Substitutions in a minibinder against a Cupriavidus BON domain protein

The target was a BON domain-containing protein from Cupriavidus.

Target sequence: MATQNYFGYVVRGSARPLADALFEASVSVERDGQTVILSGPLGSHRTLERAMAEGIAWGKVWIDMRELGYTDIRGSQRKTGLRTN

Starting binder: SINRALAEQLEKADRLEELFKERNEERGGADDDLLERYKEIKDSFREAARAGDAKRAFDLAKQLLEVARELSQ

The two are predicted to dock like this:
Amino acid sequence: MATQNYFGYVVRGSARPLADALFEASVSVERDGQTVILSGPLGSHRTLERAMAEGIAWGKVWIDMRELGYTDIRGSQRKTGLRTN
Amino acid sequence: SINRALAEQLEKADRLEELFKERNEERGGADDDLLERYKEIKDSFREAARAGDAKRAFDLAKQLLEVARELSQ
Repeated sequence: MATQNYFGYVVRGSARPLADALFEASVSVERDGQTVILSGPLGSHRTLERAMAEGIAWGKVWIDMRELGYTDIRGSQRKTGLRTN
Repeated sequence: SINRALAEQLEKADRLEELFKERNEERGGADDDLLERYKEIKDSFREAARAGDAKRAFDLAKQLLEVARELSQ
């Protein structure tokens, strides 16, 4: 299992062994000790490392989309508006 | 479960579309092409999610996020 902290979430990428040396990817996303999402099966991969990495990637995409806010779009994303370019 | 996660992501995508439309109008249609692409990807994402095609849905969610980031700039 691989673990990454990301925008205050904990993302845990997992790999479950399957037949024929394949690995099933999955991910959990957690915040403040609470599970926010459990993905279920995300597909199979030929290595444990790839399955865990895909789980992590999925979790980060889910978080990134969730974290896009109305303030970021309509309000002053001050960092962007303050940049000289 | 993957169905719940995908449903939440789709609901967010729908809400973001409304904001992107409003901002695009304020900017005189500057992002018309990009907004059209966002809508097309979102519709494909909905189809993949309804079909239970987790791999395709994930690939489309990545594309949707990239376009959403461009629209947010």

Nothing was measured: every structure and outcome here was a computer prediction.

Design 1 made A5->W and L19->F in the starting binder, and computed binding went far down. Binder A5 had touched target I37, and binder L19 had lain against target Y70, I73 and R74. The variant could not be placed reliably, so neither bulkier residue could be singled out. The starting binder remained the current lead.

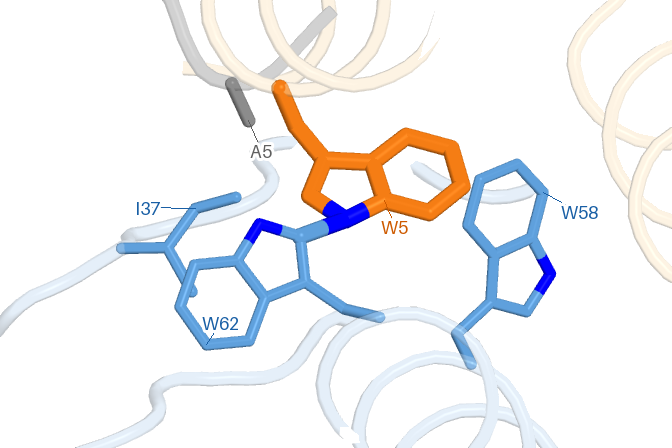
A5->W with target I37, W58 and W62, showing the old side chain in gray, the new in orange and target residues in blue. Throughout, dashed lines are the polar contacts of just the one model drawn; only those that persist from model to model count as bonds in the text.

Design 2 combined R4->P, Q9->R, K12->I and F58->Y, and scored far below the current lead. Binder Q9, K12 and F58 had rested on target W62, M65 and W58, respectively. No dependable pose emerged to show which substitution mattered.

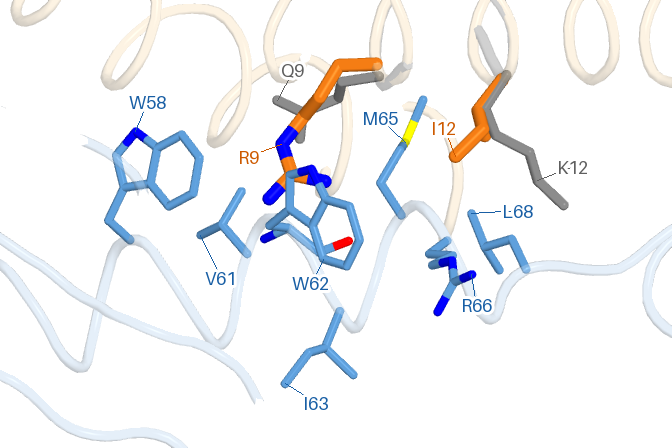
Q9->R and K12->I laid onto the earlier pose, with target W62, M65, R66 and L68.

Design 3, L16->F, was predicted to impair binding severely. The leucine had nestled among target M65, L68 and I73; the phenylalanine met target M65 and G69 instead. A rigid ring probably fitted this hydrophobic patch less well than a branched chain.

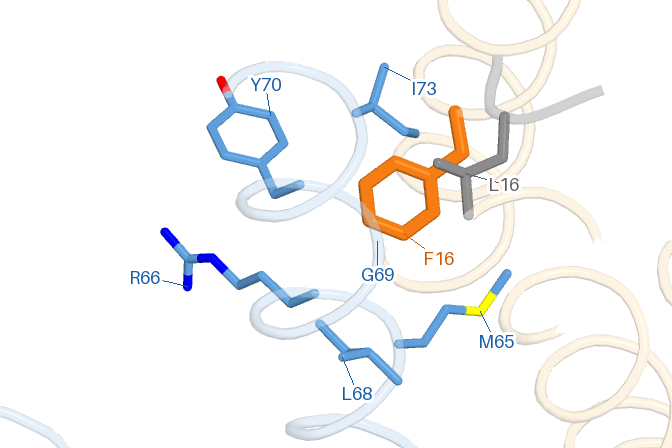
L16->F with target M65, L68, G69 and I73.

With A13->E in design 4, computed binding went down. Both residues only grazed target M65, but binder A5 and K12 lost hydrogen bonds to target W62 and L68. A charge beside the nonpolar methionine may have been unfavorable.

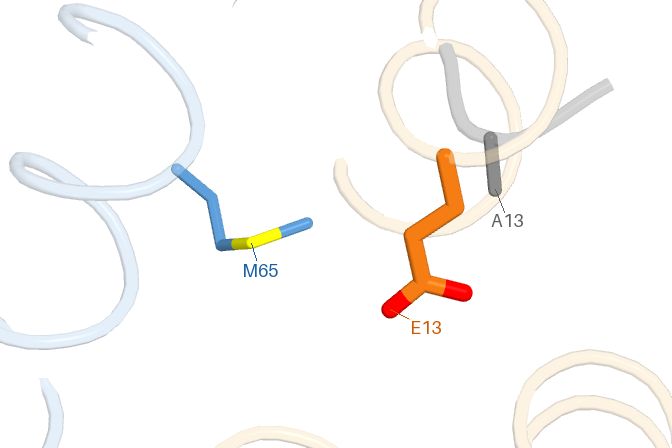
A13->E beside target M65.

Design 5 paired E26->A with F58->W and scored below the current lead. The alanine gave up a salt bridge to target R74. The new tryptophan hydrogen-bonded to target E54 and spread over target A57, W58 and V61, so wider contact there did not ensure a better design.

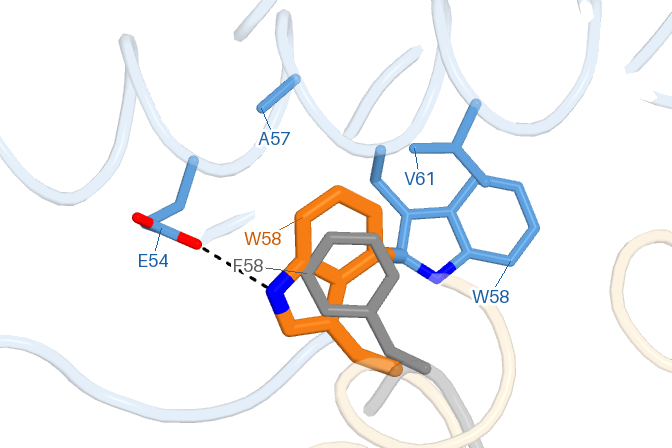
F58->W with target E54, A57, W58 and V61.

In design 6, K12->L and K62->N left computed binding about level, and neither was kept. The leucine traded hydrogen bonds to the backbone of target R66 and L68 for contact with target W62 and R66, while the asparagine nearly lost touch with target V61. The pose shifted, and gains may have offset losses.

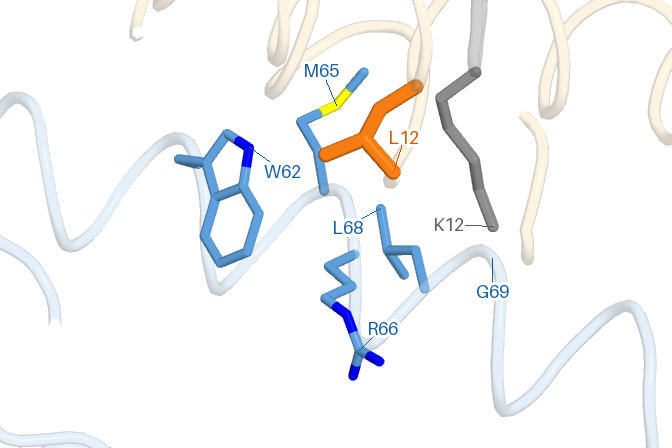
K12->L with target W62, M65, R66 and L68.

Design 7 carried R15->A and F58->D, and computed binding went down sharply. Alanine could not reproduce the arginine's hydrogen bond to target Y70, and aspartate put a charge where a ring had met target W58. Either could explain why no credible complex formed.

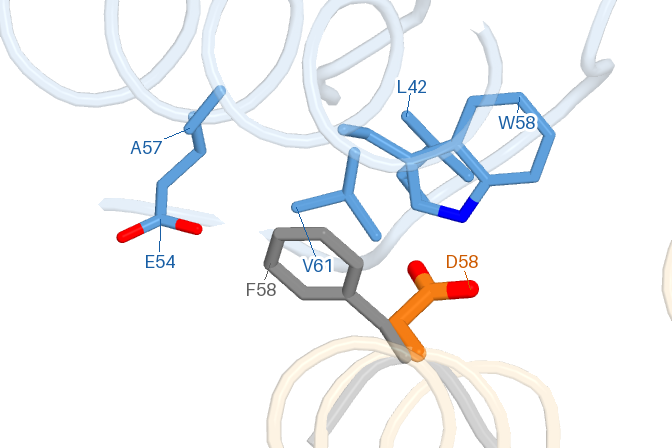
F58->D laid onto the earlier pose, with target E54, W58 and V61.

Design 8, E26->W, scored below the current lead. The salt bridge to target R74 disappeared and the tryptophan found no lasting partner. As in design 5, this suggested that the charge pair helped in the starting pose.

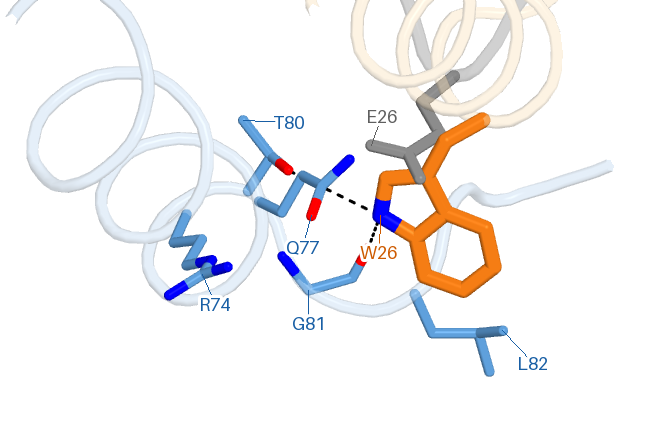
E26->W with target R74, Q77 and T80.

F58->I, in design 9, was predicted to impair binding. Isoleucine still touched target W58, but binder K62 and L64 came away from target V61 and M65. The phenyl ring may have seated the binder's third helix better.

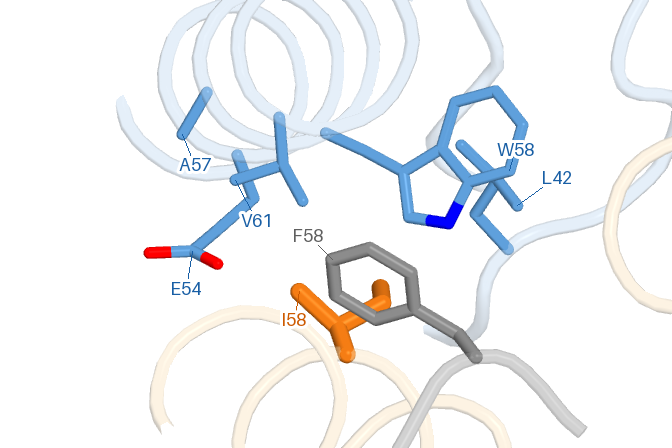
F58->I with target E54, A57, W58 and V61.

Design 10 brought together L19->V, F20->Y, R23->K and K62->T, and scored far below the current lead. Binder L19, F20 and R23 had surrounded target I73, and binder K62 had leaned on target V61. With the new placement uncertain, the cause stayed unresolved.

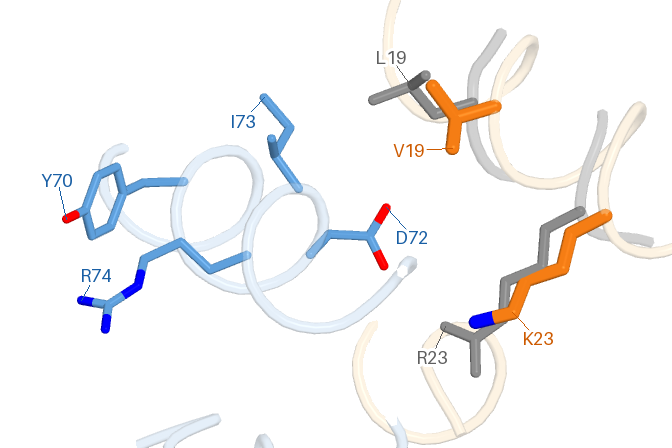
R23->K and L19->V with target Y70, I73 and R74.

After R23->E and Y38->R in design 11, computed binding went far down. Binder R23 had hydrogen-bonded to the backbone of target I73, which a charged glutamate side chain could hardly replicate; binder Y38 had only brushed target M65. No trustworthy pose was available to separate their effects.

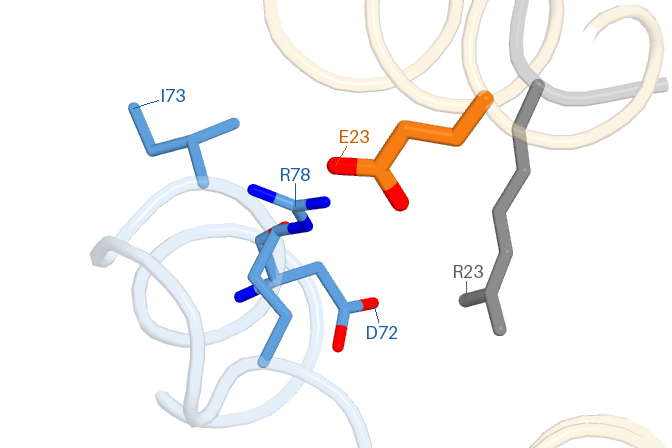
R23->E with target D72, I73 and R78.

Design 12, with I2->K and L65->K, was predicted to impair binding greatly. Binder I2 had made no consistent contact, whereas binder L65 had sat against target V61, D64 and M65. Charging that largely nonpolar contact seemed the likelier cause, though the variant gave no reliable pose.

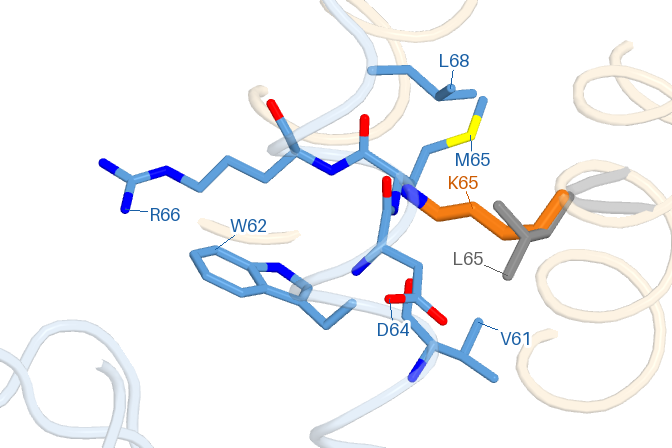
L65->K laid onto the earlier pose, with target V61, D64 and M65.

Design 13 made the single substitution R69->E and scored far below the current lead. The arginine had formed a salt bridge with target D64; the glutamate merely skimmed target L68, and the pose moved. Repulsion between the two acids was a plausible reason.

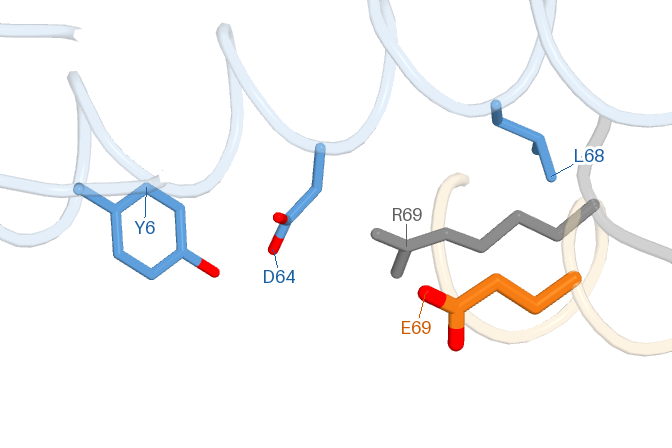
R69->E with target Y6, D64 and L68.

Design 14 combined L6->A, Q9->L, K12->Q and A54->Q, and computed binding went up. Binder L9 lay across target W62 and M65, a natural setting for leucine. Binder Q12 touched target M65 and R66 without the lysine's hydrogen bonds, binder Q54 reached target L42 and G43, and binder A6 grazed target W58. The pose shifted, and binder R4 gained a backbone-to-backbone hydrogen bond with target S39. No substitution could be credited alone, and all four were carried forward in the current lead.

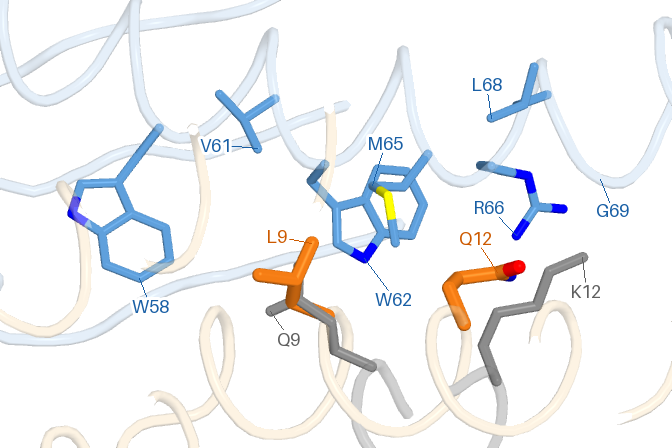
K12->Q and Q9->L with target W62, M65 and R66.

Design 15 added N3->S, R23->Q, F45->Y and Q54->F, and scored about even with the current lead, which was retained. The serine lost a hydrogen bond to the backbone of target P41, the tyrosine drew back from target W58, and the glutamine brushed target I73. The phenylalanine still met target L42. These contacts appeared tolerant of change.

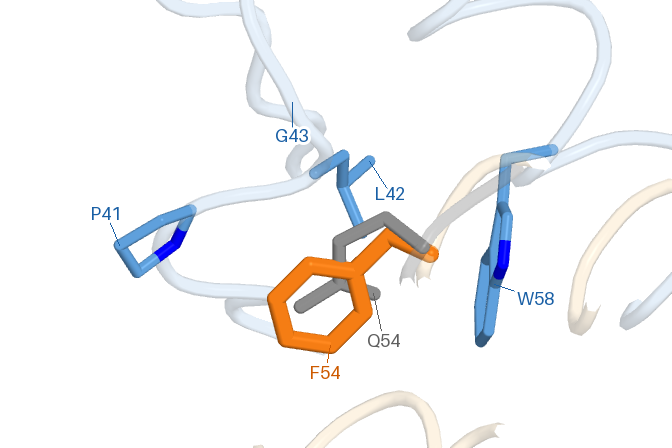
Q54->F with target P41, L42, G43 and W58.

In design 16, L9->Q and F58->Y sent computed binding far down. The glutamine still touched target W62 and M65, but the tyrosine lost the phenylalanine's contacts with target E54 and V61, and binder R4 let go of target L38 and S39. Added polarity at either hydrophobic site could have been responsible.

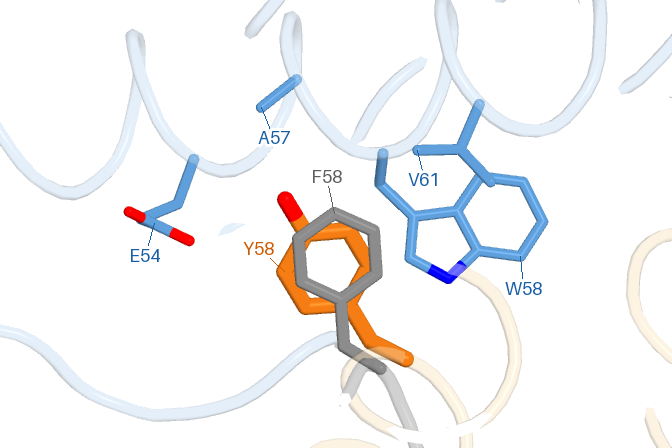
F58->Y with target E54, A57, W58 and V61.

Design 17, R4->T with L19->W, left computed binding essentially unchanged and was set aside. The threonine lacked the backbone hydrogen bond to target S39, and the tryptophan exchanged contact with target I73 for a faint touch on target R74. Neither lost contact seemed essential.

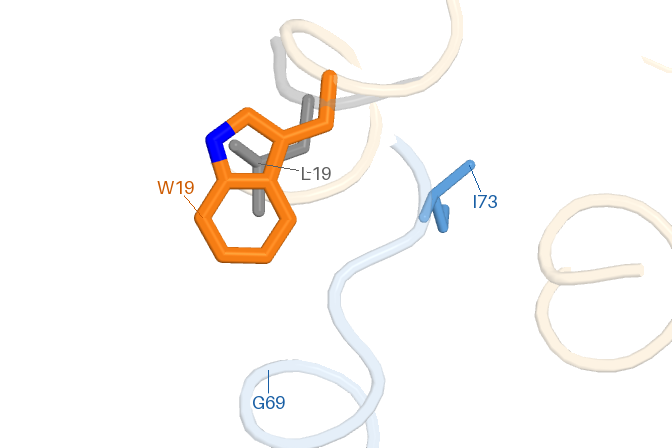
L19->W with target G69 and I73.

E8->D, in design 18, was predicted to improve binding. The aspartate kept the glutamate's contacts with target I37 and W62, and added a hydrogen bond to that tryptophan and a salt bridge to target R66. The shorter chain probably positioned the same charge better. Binder L9 lost contact with target M65, but this design became the current lead.

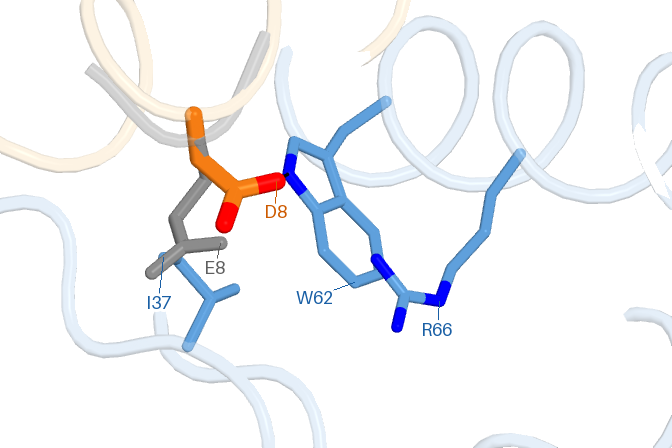
E8->D with target I37, W62 and R66.

Design 19 introduced A5->I and L19->R, and scored above the current lead, replacing it. The alanine had touched target S39 and W58; isoleucine also reached target I37 and W62, plausibly filling a hydrophobic hollow. The arginine swapped contact with target I73 for a hydrogen bond to the backbone of target G69. Their separate contributions were not tested.

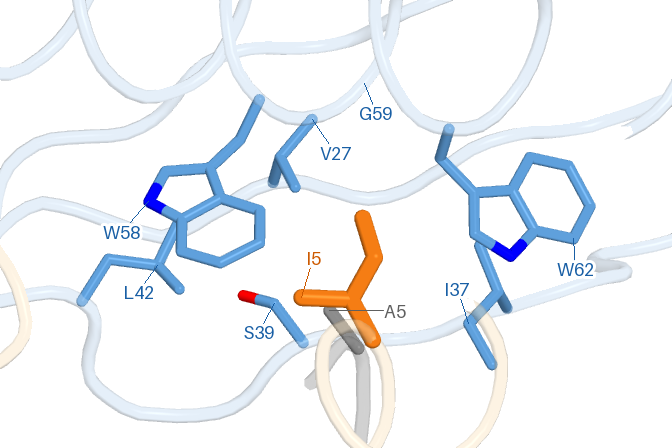
A5->I with target I37, S39, W58 and W62.

Design 19 was the best overall, with computed binding far above that of the starting binder. It carried A5->I, L6->A, E8->D, Q9->L, K12->Q, L19->R and A54->Q.

Its sequence: SINRIAADLLEQADRLEERFKERNEERGGADDDLLERYKEIKDSFREAARAGDQKRAFDLAKQLLEVARELSQ

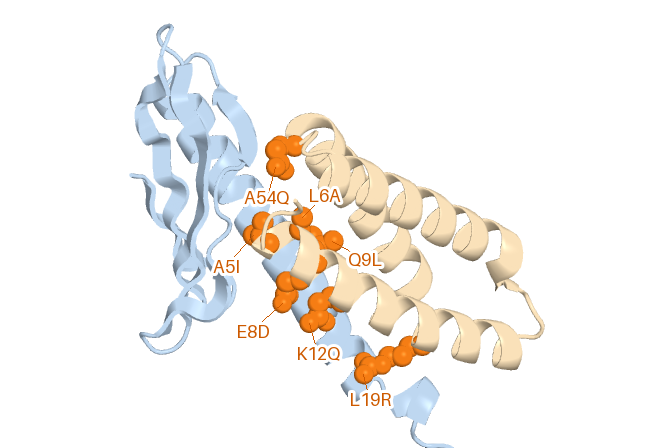
The final complex, with the target in pale blue, the binder in pale orange and side chains that differ from the start as orange spheres.

The predictions favored a binder that covered target W58, V61, W62 and M65 with hydrophobic side chains. On the binder's first helix these were the branched aliphatics I5, L9 and L16, although I5 and L9 arrived alongside other substitutions. On its third helix they were F58, L64 and L65, and no design that replaced F58 matched its parent. Around this core, the predictions favored a short acid at binder position 8, hydrogen-bonded to target W62, and an arginine at binder position 69, paired with target D64. Binder positions 4, 19 and 54 accepted varied side chains in the later pose.

Single substitutions argued against phenylalanine at binder position 16, isoleucine at 58 and glutamate at 13 or 69, and, in the starting pose, against giving up the salt bridge from binder E26 to target R74. Combined substitutions suggested, less firmly, avoiding tyrosine or aspartate at binder position 58 and lysine at 65.